Mutations in a minibinder against a Nitrospira peptidyl-prolyl cis-trans isomerase

The target was a peptidyl-prolyl cis-trans isomerase from unclassified Nitrospira.

Target sequence: MSASRMSKLQTHDLAVRRVRVGDTVRVDFLAWSEEGTLVDSSLFGEPLVFTIGQHTVMRGVEKLVIGMTVGESRTEQIPPDLAFGPYRPELSCQVSRSWLEAQGVVPIVGLGLDVRKKNDTLVRMIITGLDRYRVTLDANHRLAGKSIMVQLDLLEIVDYPNSDIHCA

Starting binder: MYVKEKRILSAKDGKLLYEVILADFKDPSKTRTIYVELELKPGETIRTVRAMFIVDSNGNVWLVRGKRMYKVKLQ

Backbone model:
């Protein structure tokens, strides 16, 4: 195979081109819990495309991709403050079981409910506990306070076609 | 265990050979290396193939490709 056909390098990116803040990148990722359960992946759809520094993806992913070269794969444990945030106890509450049943709900751990708050907003809550008299509702993301593992493949550093042409 | 690293060691005759390094969660210096071969689908190239590996709670290794998962046979 000729040197011009090196299979691990893309034609528009030399081996020393590394992701930096402001780059737009195309990646594949897998995310899973510390227990080994799949959380999310781009492999069931399209690759994830984002610009580093625009805060459109998880902070841990933005941090992980910096310094990668095209074709590189990295796996890291992402702490909660760079993932889904800390667990917030104030987002959990208890309600009367009998009151909830009177609304037509059969309480089951794991059941999701839309709960109307005093400011008239709807908040999605999950039943996380119940006993004879009380039901615990929780609005935390199910991974709040937890680390996750992320495997990330850098597929492309997206270049604009011509830097001398300024299109809006 | 989890997938610490993967890389393509060779691409020949429409087949890719991956080197996959698995590490222990409690001691990442404890690693195991496995080798996985896969065939490129029609229209795929080394530049466009999308494949990743995951280790389940029982220690089985799975290839994630497209919208499917395939169990990898370990040596």

All structures, and all verdicts on whether a mutation raised, lowered or preserved binding, were computed rather than measured.

The first variant carried R50W. In the starting binder, the initial incumbent, loop residue R50 formed a salt bridge with target D28, hydrogen-bonded to the backbone of S42 and G45, and lay against L43, E46 and P47. Once R50W was introduced, the predicted interaction weakened. The variant could not be placed reliably on the target. Tryptophan lacks arginine's charge and most of its hydrogen-bond donors, which probably mattered at so polar a site.

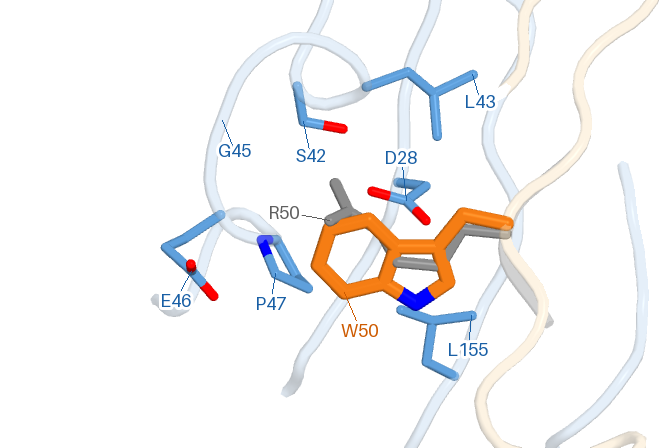
R50W laid onto the incumbent's pose, with the old side chain gray, the new one orange and target residues, including D28, S42 and G45, blue. In every panel, a dashed line is a polar contact in that particular model; the description keeps to bonds found in a majority of the models.

The next variant combined F25H with M52Y. Binder loop residue F25 touched target M149, while M52, on strand 4, nestled among target D28, F29, L30, L43, Q151, L152 and D153. This variant was predicted to engage the target far less strongly than the incumbent did. No dependable binding mode emerged. A rigid ring may fit poorly where flexible methionine lay, although F25H could share the blame.

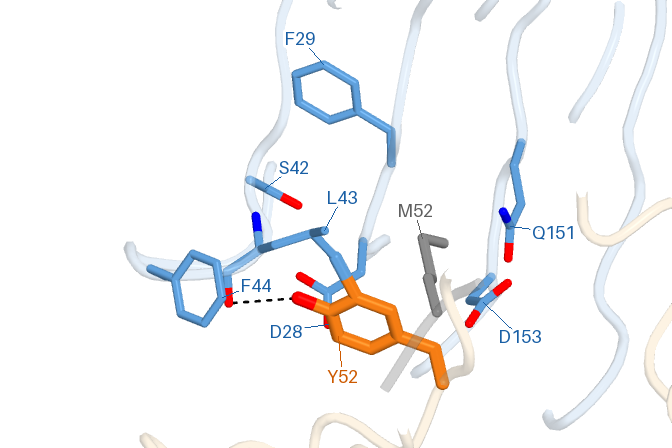
M52Y among target D28, F29, L43, Q151 and D153.

K6P was paired with A51R. On binder strand 1, K6 rested against target S73 and formed a salt bridge with D153; loop residue A51 only grazed target L43 and D153. Relative to the incumbent, the pair was expected to bind worse. Its position on the target was uncertain. Proline removes both the charge and a backbone hydrogen-bond donor, a plausible cost that could not be separated from the added bulk at position 51.

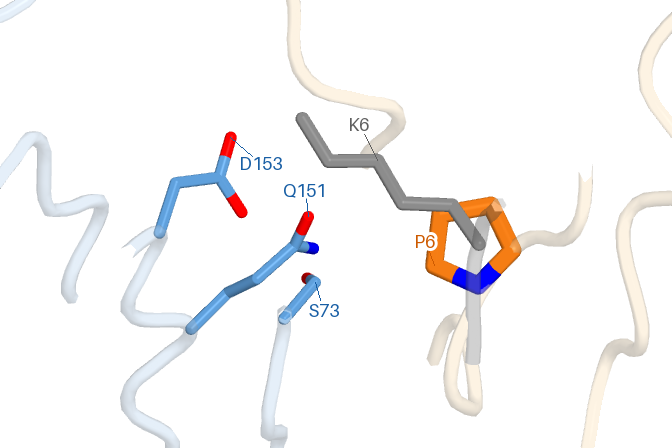
K6P beside target S73, Q151 and D153.

R50Y and F53Y together replaced the arginine facing target D28 and a strand 4 residue whose backbone hydrogen-bonded to target Q151. With both mutations, the binder's modelled engagement was severely impaired. The new contacts could not be established. Loss of the salt bridge was a likely contributor, whereas tyrosine at 53 could in principle have kept the backbone bond.

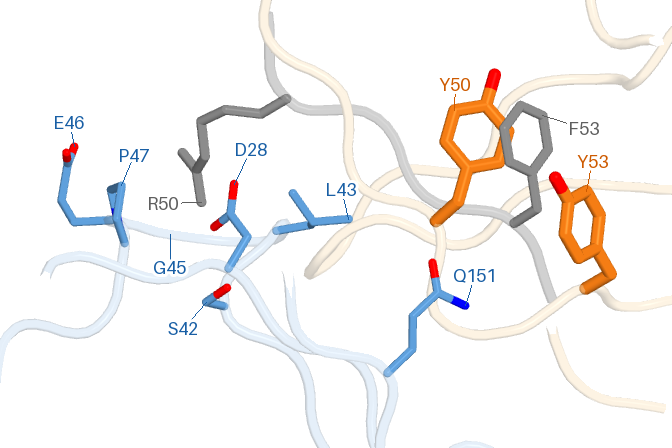
R50Y and F53Y laid onto the incumbent's pose, near target D28, S42, G45 and Q151.

K6Y and R50M changed the binder residues that paired with target D153 and D28, respectively. Once they were introduced, the computed interaction weakened sharply. No trustworthy arrangement of the complex was found. Neither replacement is charged, so the simultaneous loss of both salt bridges offered a reasonable explanation.

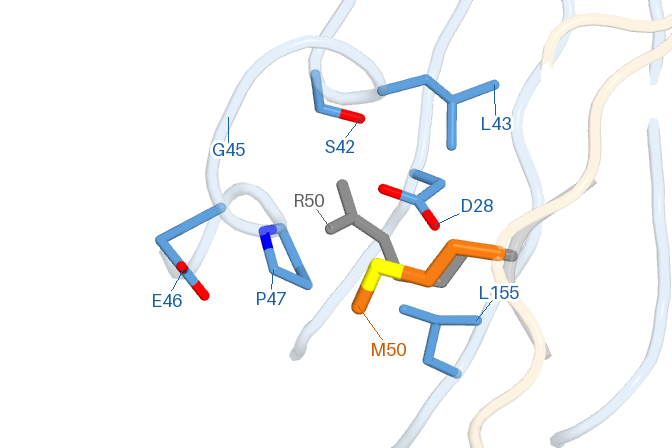
R50M laid onto the incumbent's pose, near target D28, S42 and G45.

R50Y was then tried alone, again replacing the partner of target D28, S42 and G45. The variant was predicted to engage less strongly than the incumbent did. Y50 leaned on target D28 and L155 without arginine's polar bonds, and the binder shifted. Its K4 and K6 gained backbone hydrogen bonds to target T75 and S73, while contacts with target L152, W32 and F44 disappeared. The gains apparently did not cover the losses. The penalty was milder than with F53Y present, suggesting that F53Y had added harm in that pairing.

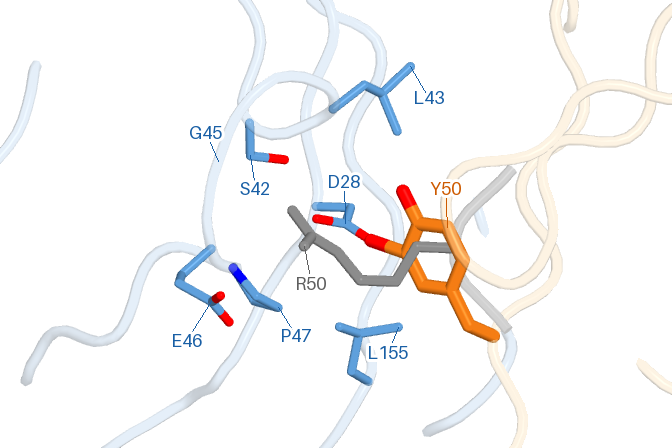
R50Y with target D28, S42, G45 and L155.

I8Q came with M52L. Binder I8, on strand 1, had no lasting target contact, whereas M52 spanned the patch around target F29, L43 and Q151. Relative to the incumbent, this variant was expected to bind worse. Q8 found no steady partner, L52 reached only target L43 and D153, and the binder moved, parting its Y2 from target M149. Shorter, branched leucine probably filled the site less well than methionine, though it was not tested alone.

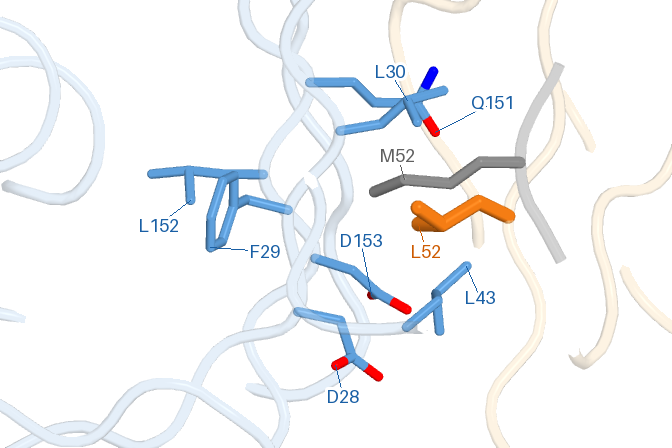
M52L among target F29, L30, L43, Q151 and D153.

K6L and R47M replaced the lysine that met target S73 and D153 and a loop arginine with no persistent contact. When the binder took on both, its predicted engagement was greatly impaired. It had no well-defined placement. As in the other K6 variants, the salt bridge to D153 could no longer form, but a second mutation again clouded the attribution.

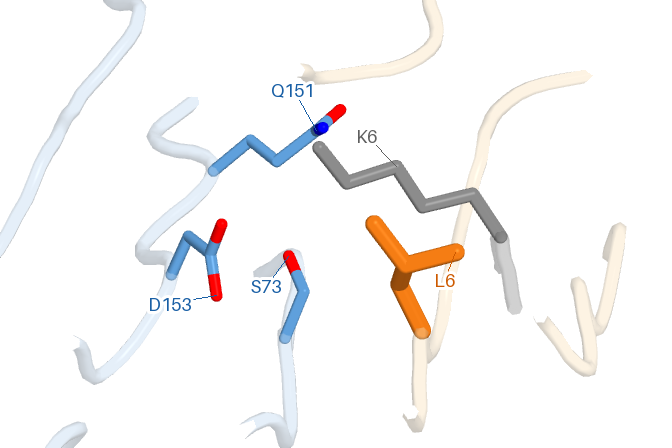
K6L beside target S73, Q151 and D153.

F25W enlarged the ring touching target M149, and the accompanying R68Y altered a strand 6 residue that brushed target F44. Once they were introduced, the predicted interaction persisted essentially unaltered, and the incumbent stayed. W25 still lay against M149, Y68 held no steady contact, and binder K67 lost touch with F44. One aromatic side chain seemed able to stand in for another at position 25.

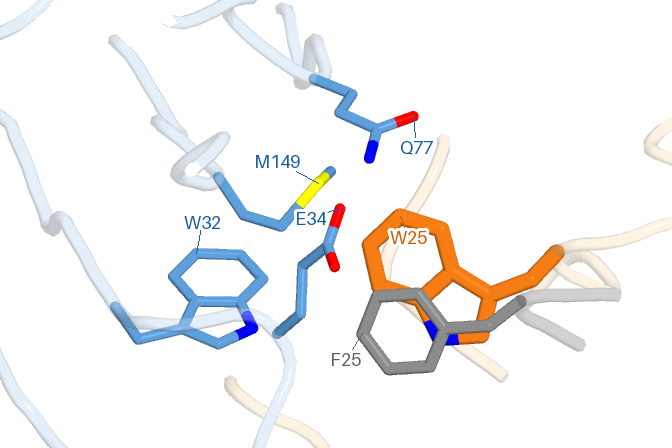
F25W with target W32, E34, Q77 and M149.

K67L changed a binder loop lysine that lay against target F44. The variant was predicted to engage the target far more strongly than the incumbent did, and it became the new incumbent. L67 also met F44, and leucine probably suited the aromatic ring better because it brought no charge needing water. The binder also shifted: K4 and K6 formed backbone hydrogen bonds with the backbone of target T75 and S73, and I8 reached target G71. Binder Y2 and F25 left target M149, and R50 lost its packing against D28 but kept the salt bridge. Closer pairing of binder and target strands may have supplied part of the gain.

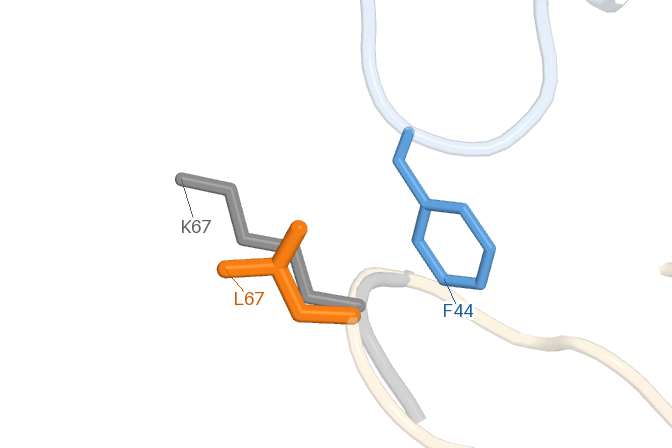
K67L beside target F44, with the old binder laid onto the new pose.

I46M and R50T were made on the K67L background. Binder loop residue I46 skimmed target V70 and L155; R50 retained its bonds to target D28, S42 and G45 and rested on P47 and L155. Relative to the incumbent, the pair was expected to bind far worse. M46 had no stable contact, and T50 kept only L155. Threonine, short and neutral, presumably could not replace the polar network, though I46M may also have contributed.

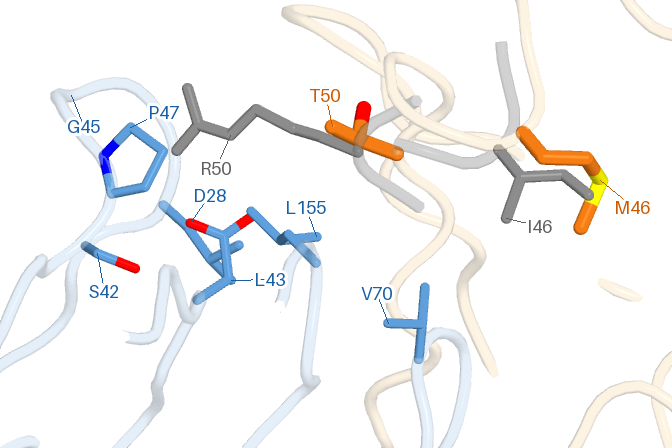
R50T and I46M with target D28, S42, G45, V70 and L155.

R50Q put an amide in place of the group bonded to target D28, S42 and G45. With this mutation alone, the binder's modelled engagement was heavily impaired. Its orientation on the target was left unresolved. Glutamine can donate hydrogen bonds but is shorter and uncharged, so polarity alone appeared insufficient.

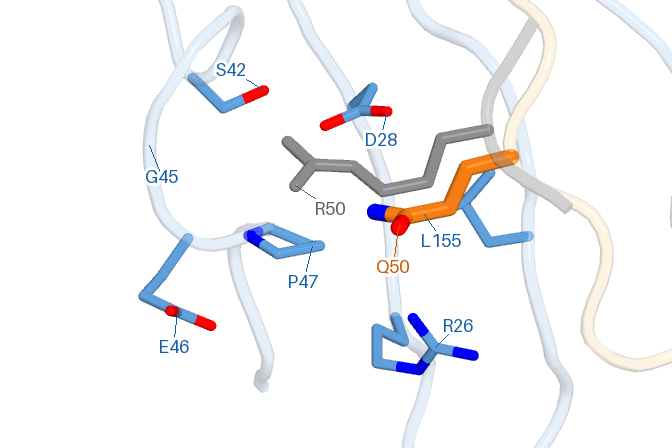
R50Q with target R26, D28, S42 and G45.

E5R and R68E reversed two charges. Binder E5, on strand 1, made glancing contact with target S73, and R68 had no steady partner. Once both were introduced, the predicted interaction strengthened, and they joined K67L in the incumbent. R5 formed a salt bridge with target E72, although it also came near the positive R74, while E68 made no lasting contact. The new bridge was the likeliest cause, but neither mutation was tested separately.

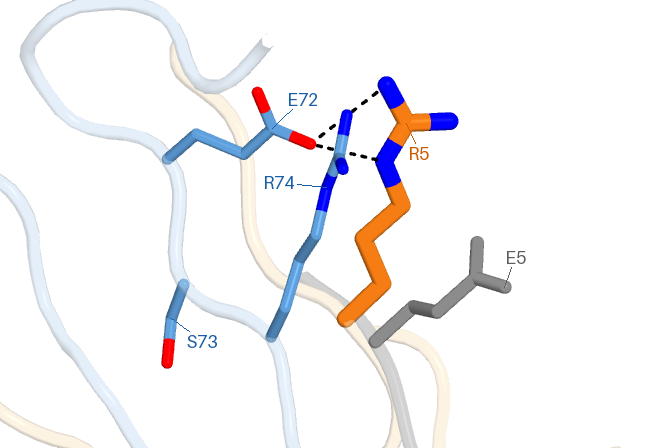
E5R beside target E72, S73 and R74.

S10A and V49I altered a strand 1 residue that grazed target T11 and a loop residue that grazed target L155. The variant was predicted to engage about as strongly as the incumbent did, and was not retained. A10 had no consistent contact, and I49 remained at the fringe of L155. Both positions were probably too peripheral for such small changes to matter.

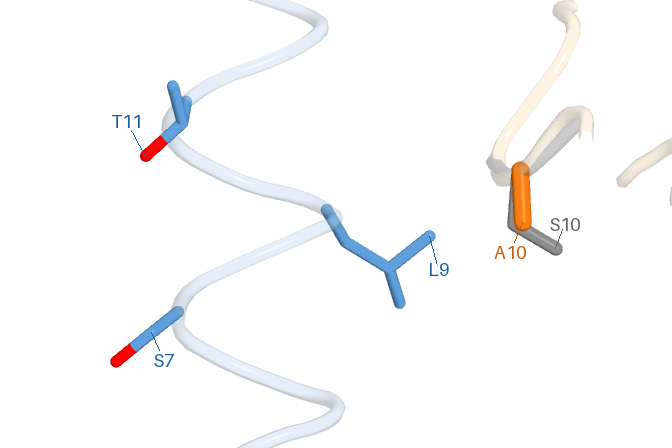
S10A near target S7, L9 and T11.

L16M was combined with R47F. Binder L16, on strand 2, lacked a steady contact, while R47 by now made a backbone hydrogen bond to target R26. Relative to the incumbent, the pair was expected to bind about the same, and it was not carried forward. M16 stayed unengaged, and F47 settled against target L14 and V70 in place of the R26 bond. The new nonpolar contact may have offset the lost polar one.

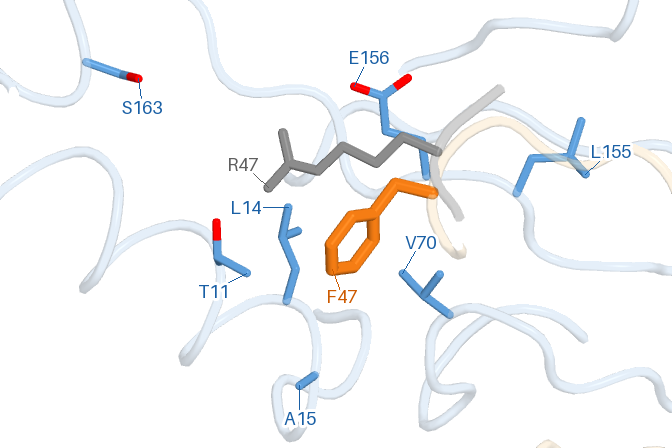
R47F with target L14, V70 and L155.

R50A cut the side chain bonded to target D28, S42 and G45 down to a methyl group. When the binder took on this mutation, its predicted engagement was impaired. A50 scarcely reached target D28 and L155, and binder R47 lost its hydrogen bond to target R26. Since small and large replacements alike had fared worse, the missing arginine chemistry was a likelier explanation than crowding.

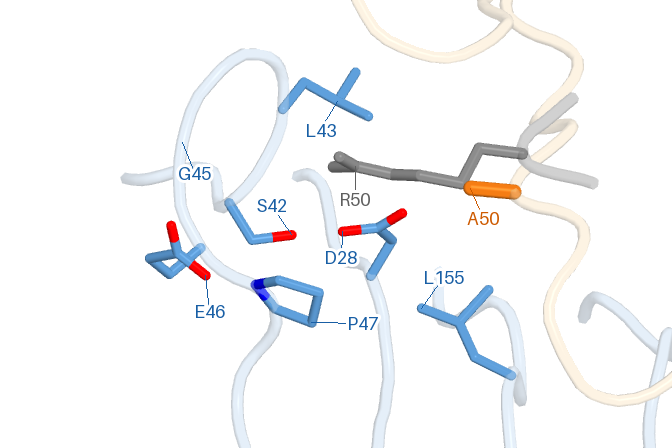
R50A with target D28, S42, G45 and L155.

The best design overall carried E5R, K67L and R68E. Its interface was modelled with confidence, and it was predicted to bind far better than the starting binder.

Final binder: MYVKRKRILSAKDGKLLYEVILADFKDPSKTRTIYVELELKPGETIRTVRAMFIVDSNGNVWLVRGLEMYKVKLQ

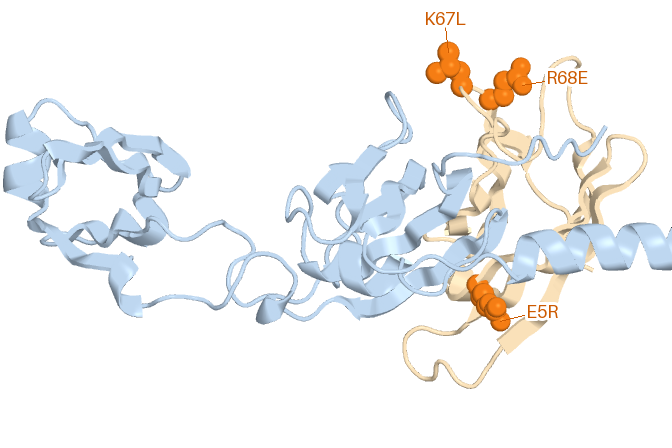
The whole final complex, with the target pale blue, the binder pale orange and the side chains changed by E5R, K67L and R68E as orange spheres.

The predictions favored arginine at binder position 50, where it could pair with target D28 and reach the backbone of S42 and G45. They also favored a flexible methionine at 52, among target F29, L43, Q151 and D153, and lysine at 6, opposite D153, although both conclusions rested on double mutants. Binder strand 1 ran along target S73 and T75 through backbone hydrogen bonds, with arginine at 5 probably helping through target E72. Binder F53 added a backbone bond to target Q151, and nonpolar I54 and V64 covered target L30 and L43. Leucine in place of lysine at 67 gave the largest gain, though its contact with target F44 was not among the final model's main contacts, so its benefit may lie partly in how the binder sat.

Positions 10, 16, 25, 49 and 68 each accepted a change, as did 47 with phenylalanine. The changes to avoid, by these predictions, were neutral residues of any size at 50 and, less certainly, tyrosine or leucine at 52, tyrosine at 53 and loss of the positive charge at 6.